Client: My target is a bacterial shikimate kinase: MVKSLILVGYMGCGKSTLGSLISEVNSLPYIDLDKYIELKENTSIVKMFDDNGELFFRKKERFYLEQIFMKPHPLIISLGGGTPCYFDNIDFLNLNDQVLTIFLKTSPKELAKRLYKKKDNRPMISHLKSEQELHDYIAKHLYERLPYYLKAKKTIITDKKTIKSLVDEINLLLT

The starting nanobody is: QVQLQESGGGLVQPGGSLRLSCAASGTIIDKYIYGWYRQAPGKERELVASIWSNGFTNYAESVEGRFTISRDNVKNTLYLQMNSLKPEDTAMYYCRDNRSGSWGQGTQVTVSS

The two are predicted to dock like this:
């Protein structure tokens, strides 16, 4: 029986790209949690933070995470980079026998390279002036989040692998 | 084997109250059974309220302030106190074992003027 897939990892690790491709290959529904929340709330996450603060958003995020889990399985979900790091969210996900959580582990060097090219689209990092400054920010921030990411049932290292190789590796875990 | 028995539904007038119970066996209420869900005719099943092992609660906006979720770990039972009921609350109400994905049979709540 194919399990539902939940992709966990830092921003820039490829959750959305891989989630979408795996959805196409397996003909399974794909949900990007952040986009789902924005659709249901009819507003952006940035605006939710600005208007109501982070705790408000994190409570909404957990509510919608619980709601998605009542949907028919199997399905594929990519989480926000912070989602597993709040409340007991990762433990909640891991209790479901029909769910496989995968941490997509990308090195700080590779993350910095990817994110620096697009930093102006990301308010958290748009002020950083160099790839090295971004790398140092990411290394510190990832270190704080790593204990939560490592709670995922499986870890896949993404560095030096093609997207096709990663899709194949994940598909073997789903069977 | 997980067994979930919802009860306490019925017909009430707008503004009335009901208390739903979900009695569970073959599972652990404060670990795997912590949410009430409802499904109105022609609609998707939706989360109404949840209570976590640490006692934190979360509610749909449509019921906030009117519904209260609670549990009794000794009786292995989850509760939903529903006050100030509206016709929009008419639905089949369910609890769910989140480990296995099993649902109870549900209990019907009908709010009719």
């Amino acid at each position: 029986m194919v399990k539902s897939l939940i992709l966990v990892g830092y921003m820039g690790c490829g959750k959305s790209t891989l989630g979408s491709l795996i959805s196409e290959v397996n003909s399974l529904p794909y949900i990007d949690l952040d986009k789902y929340i924005e659709l249901k709330e009819n507003t952006s996450i940035v605006k939710m933070f600005d208007d109501n603060g982070e705790l408000f958003f994190r409570k909404k995020e957990r509510f919608y995470l619980e709601q998605i889990f009542m949907k028919p399985h199997p399905l594929i979900i990519s989480l926000g980079g912070g989602t597993p790091c709040y409340f007991d969210n990762i433990d909640f996900l891991n209790l479901n026998d029909q769910v496989l959580t995968i941490f997509l582990k990308t090195s700080p060097k590779e993350l910095a390279k990817r994110l620096y090219k697009k930093k102006d689209n990301r308010p958290m990092i748009s002020h950083l002036k160099s790839e090295q400054e971004l790398h140092d920010y990411i290394a510190k921030h990832l270190y704080e989040r790593l204990p939560y990411y490592l709670k995922a049932k499986k870890t896949i290292i993404t560095d030096k692998k093609t997207i096709k190789s990663l899709v194949d590796e994940i598909n073997l875990l789903l069977t | 084997q997980v067994q979930l028995q919802e009860s306490g539904g019925g017909l009430v007038q707008p503004g009335g109250s009901l208390r739903l119970s979900c009695a569970a066996s073959g599972t652990i209420i404060d670990k795997y059974i912590y949410g009430w869900y409802r499904q109105a005719p022609g609609k998707e099943r939706e989360l109404v309220a949840s209570i976590w092992s640490n006692g934190f609660t979360n509610y749909a906006e449509s019921v906030e302030g009117r519904f209260t979720i609670s549990r009794d770990n000794v009786k292995n039972t989850l509760y939903l106190q529903m006050n100030s009921l509206k016709p929009e609350d008419t639905a089949m109400y369910y609890c769910r074992d989140n480990r296995s994905g099993s649902w109870g049979q549900g209990t019907q709540v009908t709010v009719s003027s």

Where does it sit?

Consultant: On a mostly helical site, where the target's hydrophobic F63, M70, F87, F92 and L95 lie among charged residues such as R62 and E66. Every structure and outcome here comes from computational prediction of the interface, not from measurement. Numbering is sequential along each chain, with no antibody scheme.

Client: The first round is Y34F/W52F. What happens?

Consultant: It is predicted to bind far more weakly. Originally, Y34 in CDR1 rests against target F92, while W52 in CDR2 lies against target R62 and F87 and hydrogen-bonds to E66. Both substitutions keep an aromatic ring but remove a hydrogen-bonding group. The variant cannot be placed reliably, so its contacts are unknown.

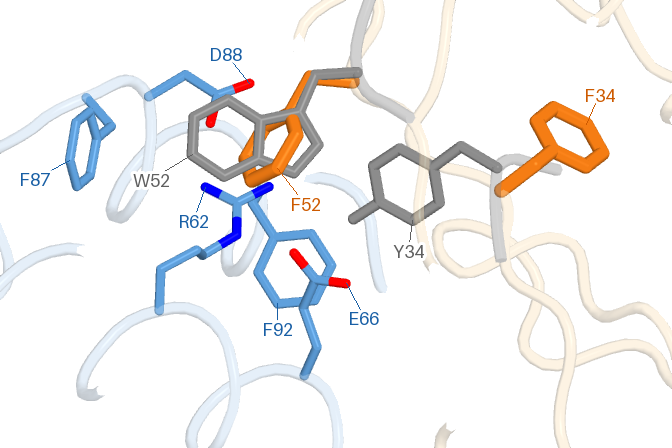
Binder W52F and Y34F overlaid on the earlier pose, with old side chains gray, new ones orange, and target residues, including R62, E66, F87 and F92, blue. Only one of the repeated predictions is pictured each time, with dashes for its possible hydrogen bonds; only those that persist from model to model count as bonds in the text.

Client: And Y32D/W52F/Y59V?

Consultant: This is also expected to be a much weaker binder, with no dependable pose. Binder Y32 originally touches target L95, and binder Y59 only grazes target F63. Aspartate may suit a leucine neighbour poorly, and phenylalanine cannot bond to E66 as tryptophan does, but the effects cannot be separated.

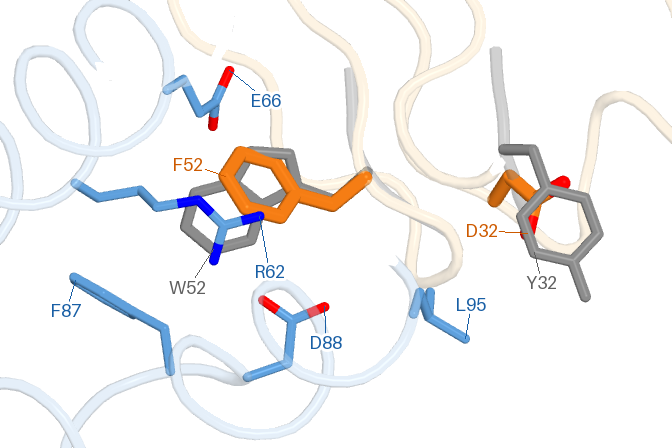
Binder W52F and Y32D overlaid on the earlier pose, near target E66, F87 and L95.

Client: What about Y34F alone?

Consultant: It is predicted to bind far more weakly. Phenylalanine keeps the ring that meets target F92, yet no reliable complex emerges. The hydroxyl seems to matter in this design, though the contacts do not show why.

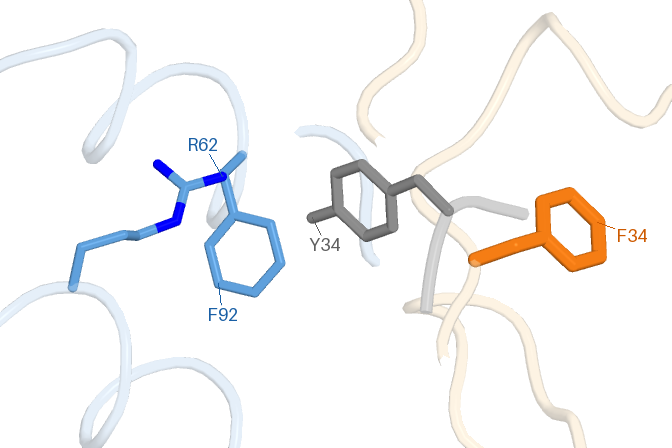
Binder Y34F beside target R62 and F92.

Client: How does S53P in CDR2 fare?

Consultant: A much weaker binder is expected, again without a clear placement. Binder S53 has no stable target contact to lose. Proline restricts the backbone and might disturb the loop, but that is inference.

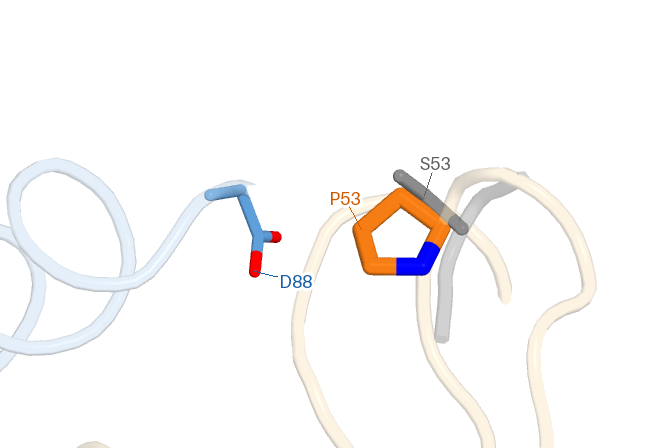
Binder S53P overlaid on the earlier pose, near target D88.

Client: What comes of I33S/W52I/S53P?

Consultant: It is predicted to bind more tightly and becomes the working design. Binder S33 meets target F92, where I33 has no lasting contact. Binder I52 trades tryptophan's contacts for one with target D88, which P53 also brushes. Binder N98 takes over from Y34 against F92. Since S53P is harmful alone, its effect may depend on its neighbours, but no single substitution can take the credit.

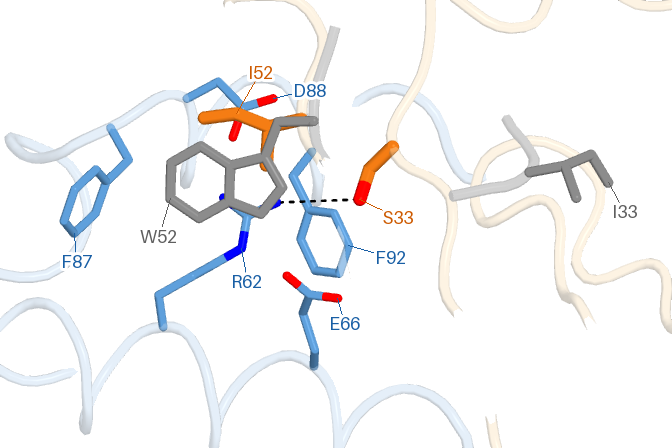
Binder W52I and I33S among target R62, E66, F87, D88 and F92.

Client: Building on that, what does N58I do?

Consultant: It is expected to give a stronger binder and is carried forward. In CDR2, N58 hydrogen-bonds to the backbone of target K59 and touches F63. Isoleucine gives up that bond but nestles against target K59, R62 and F63, probably suiting the ring and the long carbon stems of the charged residues. Binder S33 also gains a hydrogen bond to target E66, and binder I52 reaches target F87.

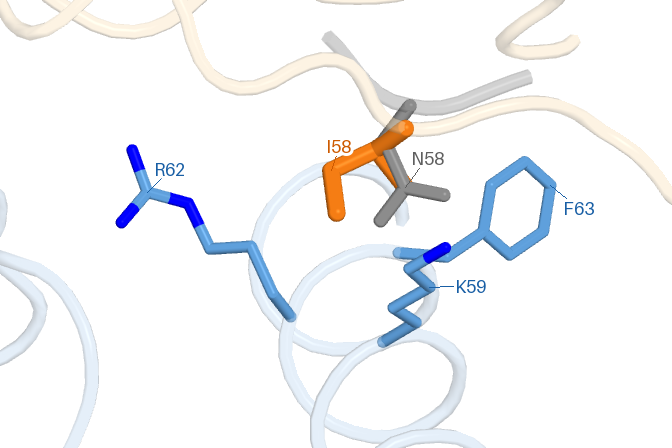
Binder N58I with target K59, R62 and F63.

Client: How about I52L/N98Y?

Consultant: Predicted binding is about the same, so the working design stands. Leucine keeps target F87 and adds R62. In CDR3, tyrosine keeps target F92 and adds F69 and N96, swapping a hydrogen bond to E66 for one to N96. However, binder S33 loses its E66 bond and binder R96 leaves target M70, so gains and losses may cancel.

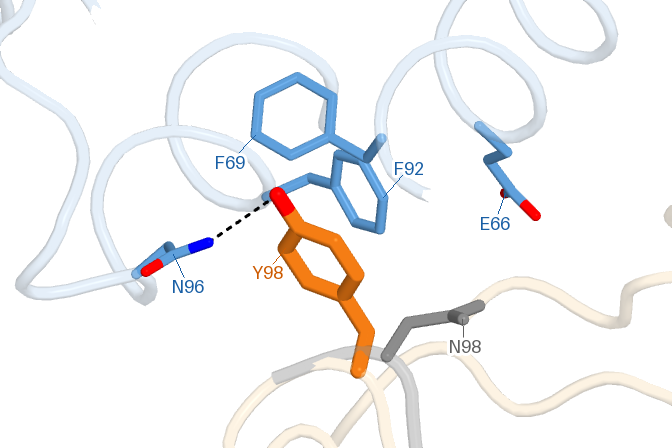
Binder N98Y with target E66, F69, F92 and N96.

Client: And I52R?

Consultant: That variant is predicted to bind far more weakly and has no trustworthy pose. Binder I52 sits against target F87, and a positive charge plausibly fits badly there, near target R62.

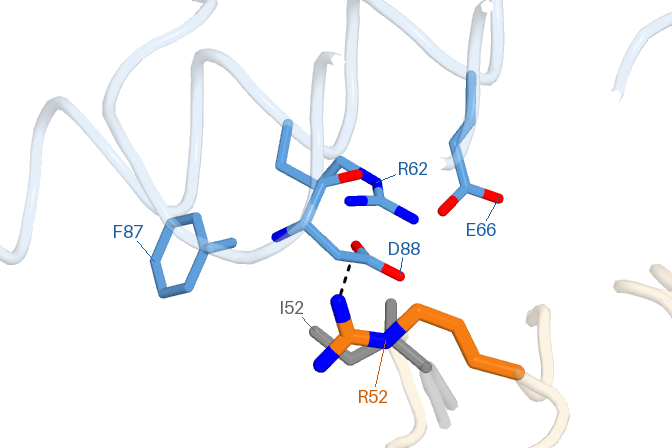
Binder I52R near target R62, E66, F87 and D88.

Client: What about I52Y?

Consultant: It too is expected to be a much weaker binder, and its placement is uncertain. A rigid ring may not fit where isoleucine meets target F87. Size alone is an incomplete explanation, since the starting design accommodates tryptophan here, albeit with different neighbours.

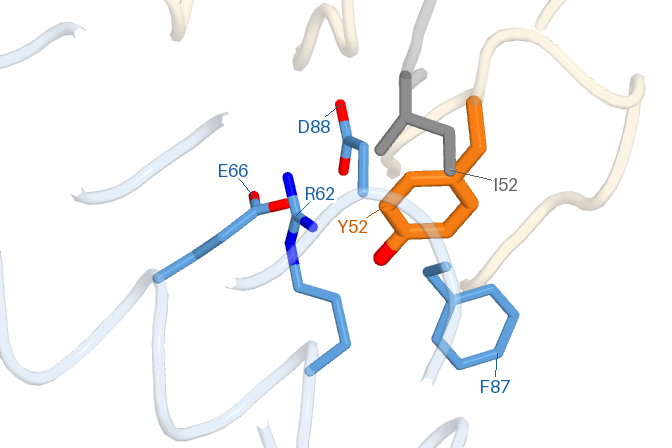
Binder I52Y near target R62, E66, F87 and D88.

Client: What does R99P in CDR3 do?

Consultant: It is predicted to bind about as tightly, and is not kept. Arginine and proline both lean on target L95, suggesting that this contact needs no positive charge.

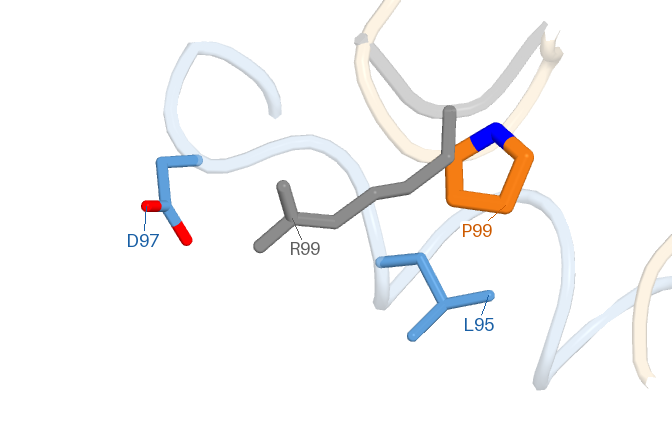
Binder R99P beside target L95 and D97.

Client: The next round is F56I/I58R/Y59H, all in CDR2. How does it go?

Consultant: The variant is predicted to bind far more weakly, with no reliable pose. In the working design, F56 covers target K59 and F87, I58 covers target K59, R62 and F63, and Y59 skims F63. Losing an aromatic ring and putting arginine beside two positive residues could both hurt, though neither is isolated.

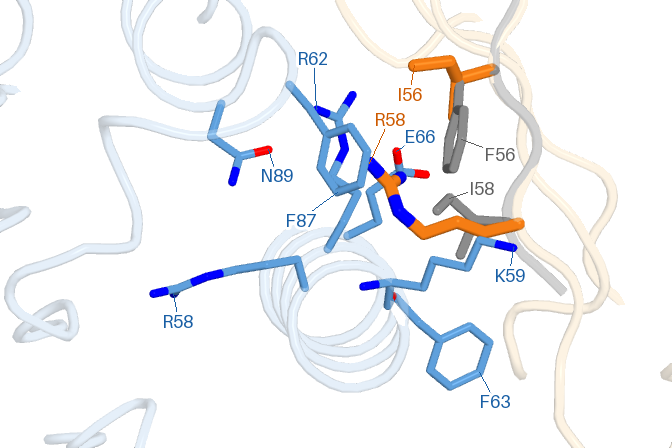
Binder I58R and F56I overlaid on the earlier pose, near target K59, R62, F63 and F87.

Client: And S50R/Y59T?

Consultant: A much weaker binder is expected. Binder S50 hydrogen-bonds to target E66. Arginine makes a salt bridge there and touches F92, but brings its charge close to target R62. Threonine drops the faint F63 contact. Although binder Y37 gains a bond to E66, binder S33, I58 and R96 lose contacts with target E66, K59 and M70, respectively. Repulsion and crowding may outweigh the salt bridge.

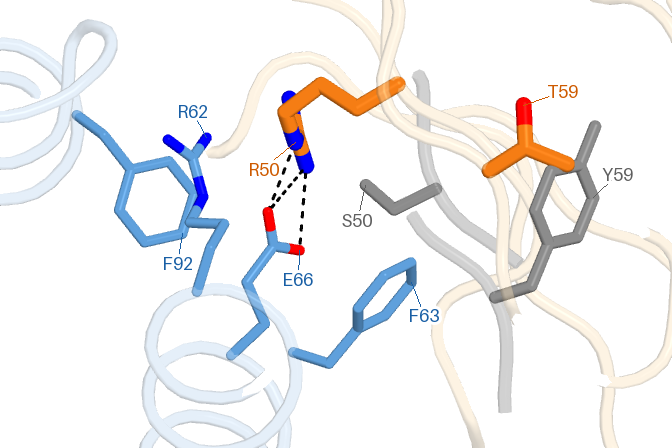
Binder S50R and Y59T with target R62, F63, E66 and F92.

Client: What about S50R/P53K/F56S?

Consultant: This is likewise predicted to bind far more weakly. Binder R50 again pairs with target E66 while approaching R62. Binder K53 keeps proline's contact with target D88, but S56 leaves target K59 and scarcely reaches F87. Binder S33, Y37 and R96 change contacts as in the previous round. The shared S50R is a suspect, though it never appears alone.

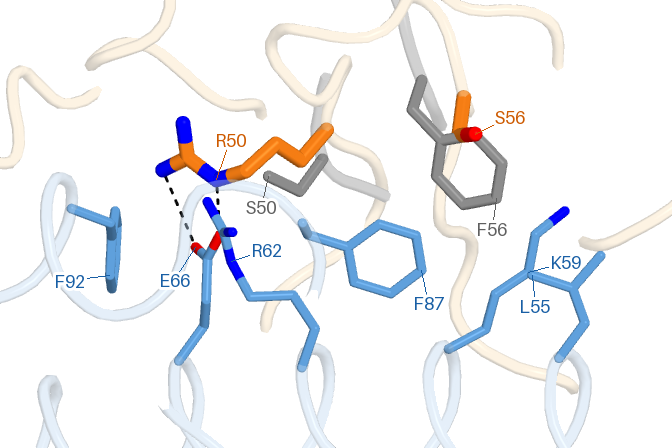
Binder S50R and F56S with target K59, R62, E66 and F87.

Client: How does R96P/N98Y in CDR3 fare?

Consultant: It is predicted to bind more tightly and becomes the working design. Binder P96 keeps arginine's contact with target M70. Binder Y98 retains asparagine's E66 hydrogen bond and F92 contact, while adding packing against target E66 and M70. Framework Y37 gains a bond to the E66 backbone, although binder S33, R45 and I58 lose contacts with target E66, M70 and K59, respectively. Tyrosine's broad ring and polar tip seem to suit this mixed surface, but N98Y brings no gain alongside I52L, so its partner may matter.

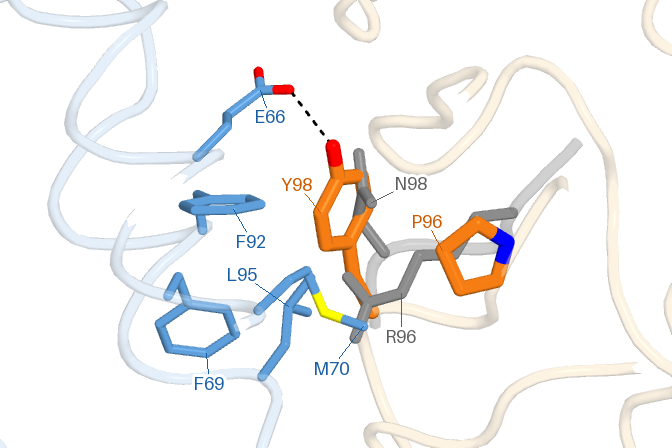
Binder N98Y and R96P with target E66, F69, M70 and F92.

Client: And S50Y/Y59V/Y98R?

Consultant: That is expected to be a much weaker binder. Binder Y50 touches and hydrogen-bonds to target R62, replacing serine's bond to E66, and V59 loses the slight F63 contact. Binder R98 forms a salt bridge with E66 and keeps F92, but no longer covers M70. Nearby contacts rearrange too, with binder S33 leaving target R62 and F92 for D88. Bulk at binder position 50 and lost packing at 98 are both plausible causes.

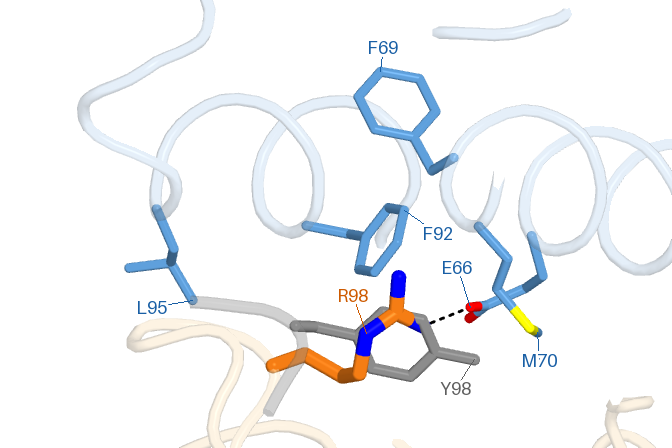
Binder Y98R with target E66, M70 and F92.

Client: Which design is best overall?

Consultant: The one carrying I33S/W52I/S53P/N58I/R96P/N98Y, which is predicted to bind far more tightly than the start, with a confidently modelled interface. Its sequence is: QVQLQESGGGLVQPGGSLRLSCAASGTIIDKYSYGWYRQAPGKERELVASIIPNGFTIYAESVEGRFTISRDNVKNTLYLQMNSLKPEDTAMYYCPDYRSGSWGQGTQVTVSS

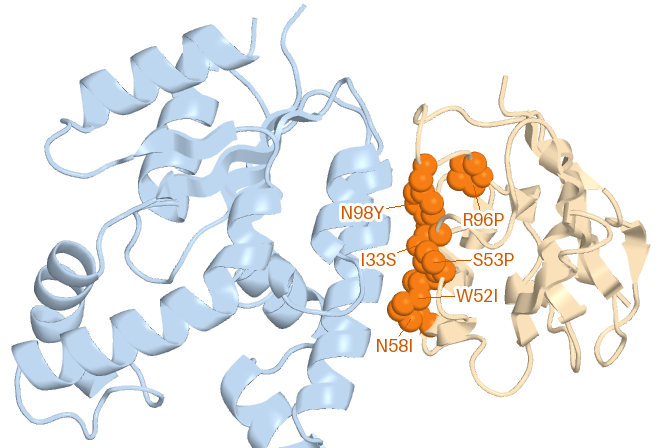
The whole final complex, with the target pale blue, the binder pale orange and side chains that differ from the start as orange spheres.

Client: So what does this target want from a binder?

Consultant: The predictions favor hydrophobic coverage around neutral hydrogen bonds to target E66. Those bonds come from a small serine at binder position 50 and tyrosines at 98 and 37, the latter reaching the backbone. In CDR2, they favor isoleucine or leucine at 52 against target F87, and isoleucine at 58 against target R62 and F63, with aromatic F56 retained. Binder S33 and Y98 cover target F92, while binder Y37, P96, Y98 and W103 surround target M70. The framework adds L47 and A60 against target F63, and salt bridges from E44 and E61 to target K71 and K60.

The predictions argue against arginine or tyrosine at binder position 52, and for caution about removing the Y34 hydroxyl or introducing P53 alone. Less directly, because those variants carry several substitutions, they disfavor bulky residues at 50, smaller ones at 56, and arginine at 58 or 98. Every variant that adds a salt bridge to target E66 is predicted to bind more weakly, so uncharged partners with good packing are the favored choice there.